Substitutions in a minibinder against a MerR-type protein from Bacillales

The target was an HTH merR-type domain-containing protein from Bacillales, and its sequence may represent only one domain. The site was mostly helical, with some adjoining loops, and offered a mix of acidic, polar and aromatic side chains.

Target sequence: MDQSNANGIYYIQQVAEITGLSKQLIRKWEERYGLIQPQRLENGYRVYSEKDINTLLTVKELSAQGHSIKQAAMILKDKAELFDNEPARVQELAYRREEINDYVLQLLQQGARCDETELTLILQQAYHYLGLNAFLHSVIIPFLKEVGSRWERGEWDEYQEALSSLAVRDFLVQIRRSYQCREEAPLVVGACLPHEQHEVPVHILLLQFMIRGWKTVLVGASPAPGSIELLVKKLQPTKVLLSATTTIPFERDPRLLEHLDQFALANQKVDFYLGGAGAVQYASGKSLQAIHVVRSIEEIKEYAS

Starting binder: MDWLTEKVLAYLKQRANMKKKIKELKASGASEEEIRAAEEKLERLERQFPERYGPMFLEELKKYE

One part of the site held the target's Trp151, Glu152, Arg153, Glu158 and Glu161, with a loop carrying Gly154, Trp156 and Asp157. The other included Thr246, Thr247, Glu251, Ala277, Gly278 and Gln281. The binder had 65 residues in three helices, so every higher number below belongs to the target.

All structures and binding outcomes here came from computational prediction, and none was measured. Each variant was compared with the parent, meaning the best design up to that point.

The first variant had asparagine in place of Tyr53, in the binder's second helix. The tyrosine had rested against the target's Trp151 and hydrogen-bonded to Glu152. Predicted affinity decreased sharply, and the parent was kept. The variant could not be placed on the target with confidence, so its contacts were unknown. Asparagine can form hydrogen bonds, but it probably lacked the reach and ring surface to do the tyrosine's job.

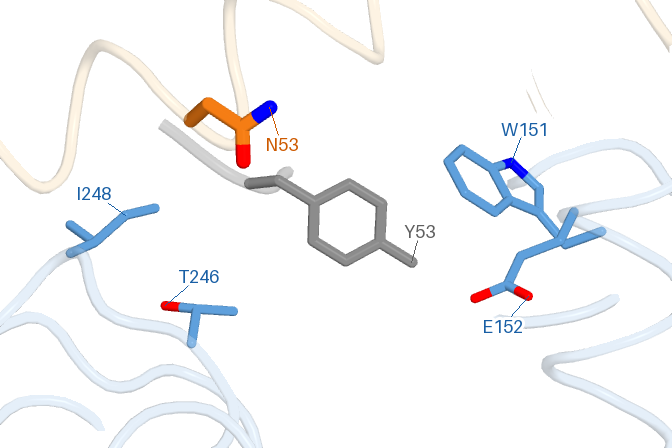
Asparagine in place of Tyr53, laid onto the earlier design's pose near Trp151 and Glu152, with the old side chain gray, the new one orange and target residues blue. Each close-up shows one of several predicted models, with close polar atoms joined by dashes; the description keeps to bonds found in a majority of the models.

Arginine was then put in place of Gln48, a second-helix residue that hydrogen-bonded to the target's Glu158. The modelled interaction was essentially unchanged, and the glutamine stayed. Arginine formed a salt bridge with Glu158 and lay against Trp151, while the binder's Gln14 lost its packing on Gly154. An exposed charge pair may be worth little more than the hydrogen bond it replaces, since both partners must shed water.

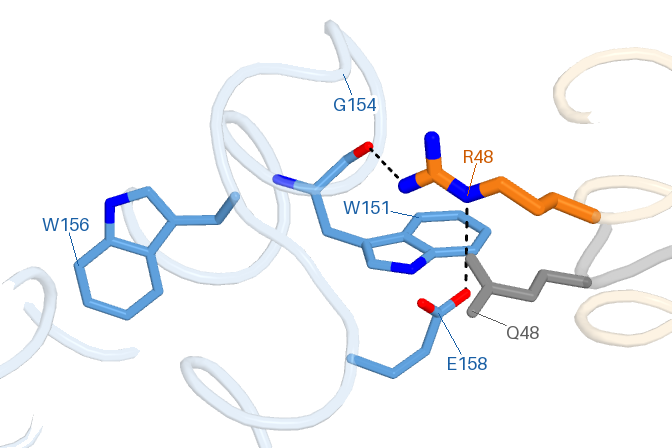
Arginine in place of Gln48, with the target's Trp151, Gly154, Trp156 and Glu158.

Near the binder's N-terminus, one variant combined methionine in place of Asp2 with valine in place of Leu4. Asp2, in a loop, had no consistent target contact, while Leu4, in the first helix, packed against Gln281 and made a backbone hydrogen bond with it. Predicted affinity stayed about level, and neither substitution was kept. Methionine only grazed Gln281 and valine made no lasting contact. The binder's Trp3 gained a hydrogen bond to Gln281 but left Ala277. The leucine's contacts seemed dispensable, at least in this combination.

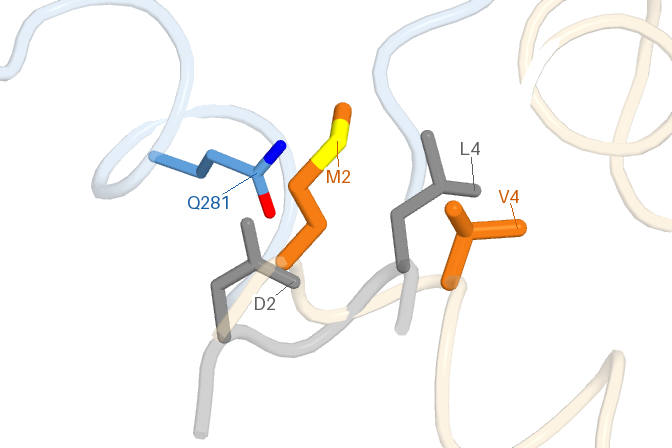
Methionine in place of Asp2 and valine in place of Leu4, with the target's Gln281.

Leucine in place of Arg52 altered a second-helix residue that lay against the target's Trp151 and formed a salt bridge with Glu161. This was computed to be strongly unfavorable and was dropped. No reliable bound arrangement emerged. Arginine can lay its flat, charged end on an aromatic ring while pairing with a carboxylate, and the shorter, uncharged leucine presumably could not serve both neighbors.

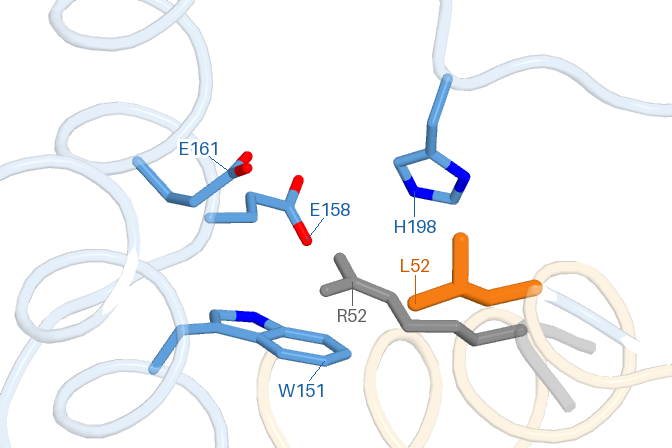
Leucine in place of Arg52, with the target's Trp151, Glu158, Glu161 and His198.

In the first helix, isoleucine was tried in place of Ala10, which had only brushed the target's Glu152. The modelled interaction got stronger, and this variant became the parent. Isoleucine packed against Glu152, and the binder's Asp2 gained a hydrogen bond to Gln281, although Gln14 lost its contact with Gly154 and its bond to the Glu152 backbone. Glutamate has a nonpolar stretch below its charged tip, and the larger side chain probably filled a gap beside it.

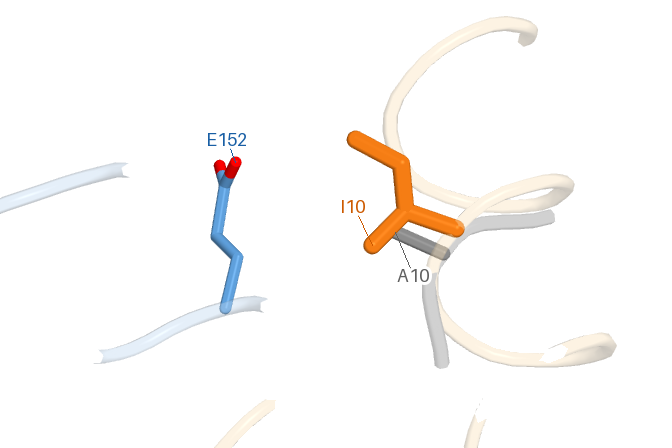
Isoleucine in place of Ala10, with the target's Glu152.

The next variant carried arginine in place of Leu45 and glutamate in place of Pro55. Leu45, in the second helix, had made no regular contact, and Pro55, in the third, had rested on the target's Glu251. Predicted affinity increased, and both substitutions were carried forward. Arg45 packed against Trp151 and hydrogen-bonded to the backbone of Trp151 and Glu152. Glu55 made a backbone hydrogen bond with Glu251, plausibly using the amide hydrogen that proline lacks. The binder's Gln14 regained its bond to the Glu152 backbone but left Arg153. Either substitution, or both, could have supplied the gain.

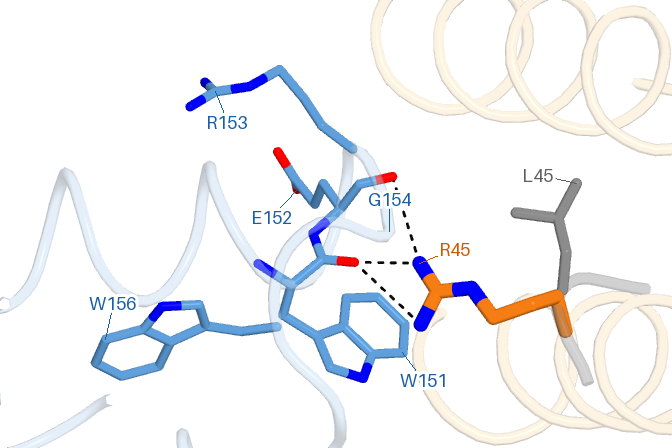
Arginine in place of Leu45, with the target's Trp151, Glu152, Arg153, Gly154 and Trp156.

Valine in place of Trp3 came together with threonine in place of Leu4. The tryptophan had spread across the target's Thr246, Ala277, Gly278 and Gln281, and both old residues had packed on Gln281 and made backbone hydrogen bonds with it. The modelled interaction got much weaker, so the parent stood. Valine made only glancing contact with Ala277 and Gln281. Threonine hydrogen-bonded to Gln281, but the binder's Asp2 came away from it, and a new salt bridge from Arg44 to Glu158 did not compensate. Because Leu4 had been replaced earlier without evident cost, losing the broad indole ring was the likelier cause, though the pair did not isolate it.

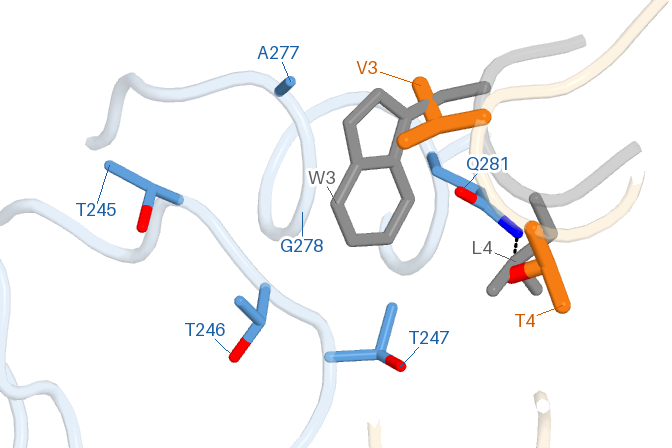
Valine in place of Trp3 and threonine in place of Leu4, with the target's Thr246, Ala277, Gly278 and Gln281.

Histidine was placed in the first helix instead of Lys7, which had packed against the target's Glu152 and formed a salt bridge with it. Predicted affinity decreased, and the lysine was retained. Histidine offered Glu152 only a hydrogen bond, and the binder's Tyr53 lost its packing on Trp151. Being shorter and mostly neutral, histidine was probably a poorer partner for the carboxylate.

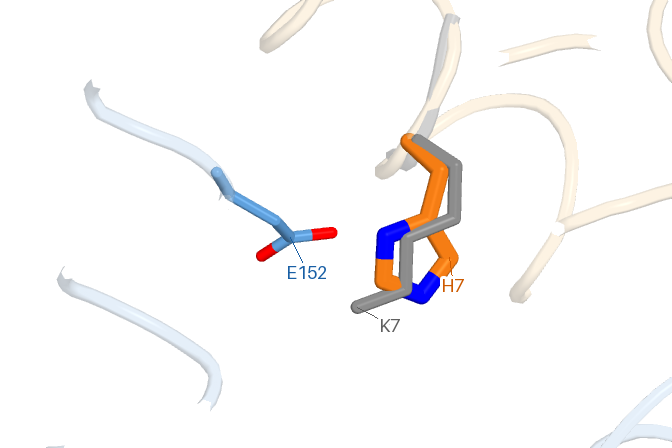
Histidine in place of Lys7, with the target's Glu152.

Another variant had isoleucine in place of Lys7 and lysine in place of Arg45. In the parent, Lys7 paired with the target's Glu152, while Arg45 lay on Trp151 and bonded to the backbone of Trp151 and Glu152. The combination was computed to be highly unfavorable and was discarded. Isoleucine scarcely reached Glu152, Lys45 kept only the bond to the Trp151 backbone, and the binder's Asp2 lost hold of Gln281. The decline fitted a need for positive charge at position 7, but the reduced contact at position 45 may also have contributed.

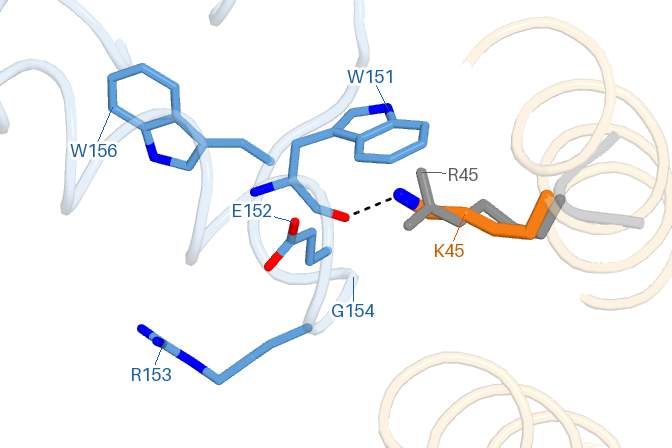
Lysine in place of Arg45, with the target's Trp151, Glu152, Arg153, Gly154 and Trp156.

Threonine in place of Arg45 was paired with tryptophan in place of Arg52. Both arginines had flanked the target's Trp151, the former bonding to nearby backbone and the latter pairing with Glu161. The modelled interaction got weaker, and the parent was unchanged. Threonine had no sustained contact. Trp52 packed against Trp151, Glu161 and His198, and the binder's Gln48 gained a hydrogen bond to Trp151, but the Glu161 salt bridge was gone. The added packing apparently did not make up for what the arginines had provided.

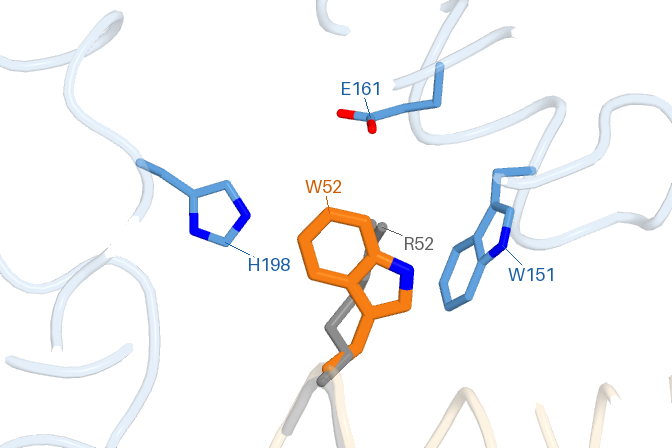
Tryptophan in place of Arg52, with the target's Trp151, Glu161 and His198.

Also in the second helix, histidine in place of Arg45 was combined with tryptophan in place of Phe49. The arginine still packed on the target's Trp151 and bonded to the adjacent backbone, and the phenylalanine rested against Trp151 and Glu152. This pair was computed to be favorable and became the parent. His45 made no consistent contact, while Trp49 touched the same residues as phenylalanine had. The binder's Lys41 now met Gly154 and Gln14 met Arg153, though Lys7 lost its packing on Glu152 and Gln14 its backbone bond there. The contacts did not clearly explain the gain. The larger ring may have covered the surface better, but it was not tested alone.

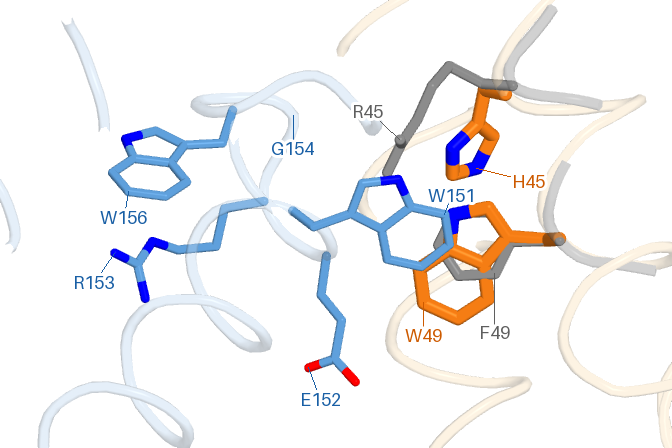
Histidine in place of Arg45 and tryptophan in place of Phe49, with the target's Trp151, Glu152, Arg153, Gly154 and Trp156.

Isoleucine in place of Trp3 was examined on its own, with the parent's tryptophan still covering the target's Thr246, Ala277, Gly278 and Gln281. Predicted affinity decreased greatly, and the tryptophan stayed. Isoleucine preserved packing on Ala277 and Gln281 and the backbone hydrogen bond, but reached neither Thr246 nor Gly278. Together with the valine variant, this suggested that hydrophobicity alone was not enough. A wide, flat ring can lie close over small residues such as glycine and alanine.

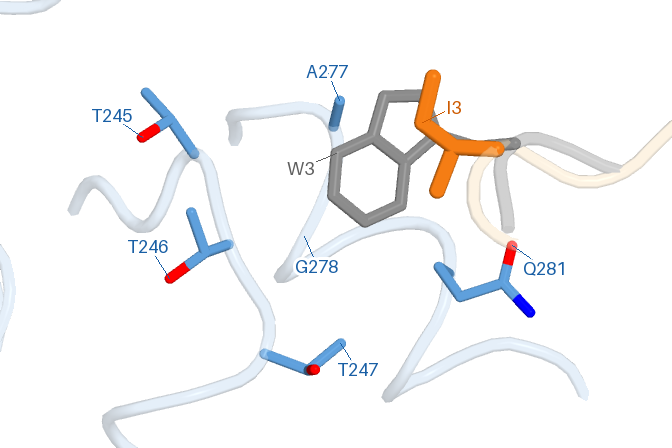
Isoleucine in place of Trp3, with the target's Thr246, Ala277, Gly278 and Gln281.

A further variant had phenylalanine in place of Gln14, in the first helix, and arginine in place of His45. Gln14 had packed against the target's Arg153, and His45 had no regular partner. The modelled interaction got stronger, and both substitutions entered the parent. Phe14 lay across Arg153 and Gly154. Arg45 packed on Trp151, hydrogen-bonded to the backbone of Trp151 and Trp156, and now formed salt bridges with Asp157 and Glu158. The binder's Gln48 also settled against Trp151. An aromatic ring suits an arginine neighbor, and positive charge suits the acidic loop edge, so both substitutions may have helped.

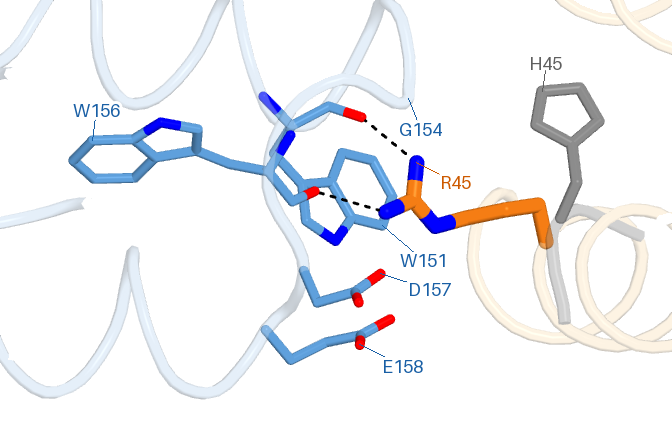
Arginine in place of His45, with the target's Trp151, Gly154, Trp156, Asp157 and Glu158.

Phenylalanine in place of Arg52 was tried with valine in place of Glu55. Arg52 had spanned the target's Trp151 and Glu161, and Glu55 had made a backbone hydrogen bond with Glu251. Predicted affinity decreased steeply, and neither was adopted. Phenylalanine kept the Trp151 packing but lost the salt bridge, while valine kept the backbone bond and added packing on Glu251. New salt bridges from the binder's Lys41 to Asp157 and Arg44 to Glu158 did not rescue the variant. As with leucine and tryptophan at position 52, the unpaired Glu161 was a likely cause, although a cost from valine could not be excluded.

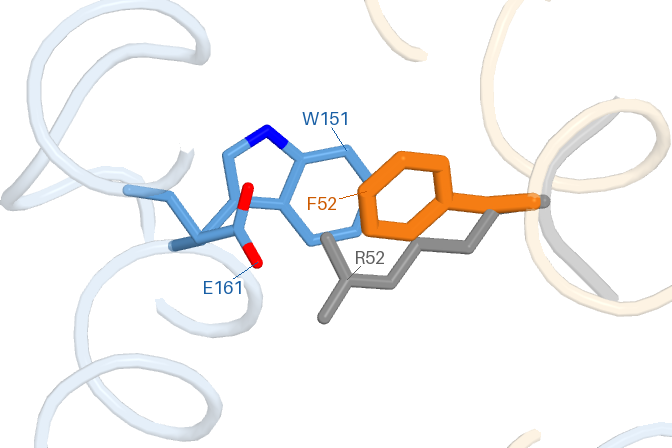
Phenylalanine in place of Arg52, with the old binder laid onto the new pose beside the target's Trp151 and Glu161.

The best design overall differed from the start by Ile10, Phe14, Arg45, Trp49 and Glu55. Its predicted affinity was far higher than the starting binder's, and its interface was modelled with confidence.

Final binder: MDWLTEKVLIYLKFRANMKKKIKELKASGASEEEIRAAEEKLERRERQWPERYGEMFLEELKKYE

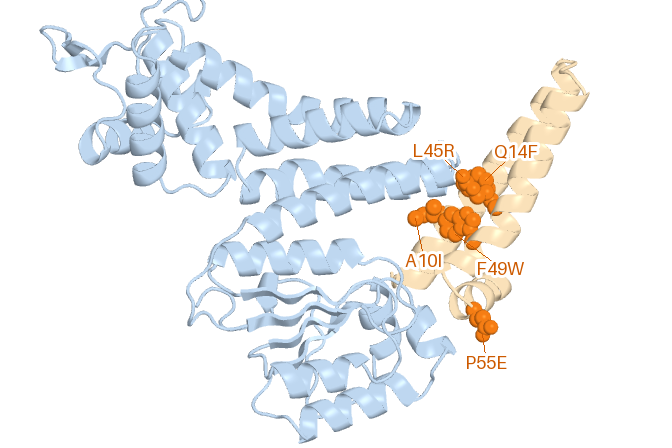
The whole final complex, with the target pale blue, the binder pale orange and side chains that differ from the start as orange spheres.

The predictions favored a binder that surrounded the target's Trp151 and Glu152 with large side chains and supplied positive charge to the nearby carboxylates. On the binder, that meant arginine at 52 for Trp151 and Glu161, tyrosine at 53 and lysine at 7 for Glu152, and isoleucine at 10 to pack beside it. At the other part of the site, they favored tryptophan at 3, spanning Thr246 through to Ala277, Gly278 and Gln281.

The predictions also supported tryptophan at 49, phenylalanine at 14 over Arg153 and Gly154, arginine at 45 toward Asp157 and Glu158, and a residue at 55 able to make a backbone bond with Glu251, though each arrived as part of a pair. Positions 2, 4 and 48 appeared more tolerant. The changes to avoid, by these predictions, were smaller aliphatic side chains at 3, a short polar one at 53, and loss of the positive charge at 7 or 52, even when the replacement added packing.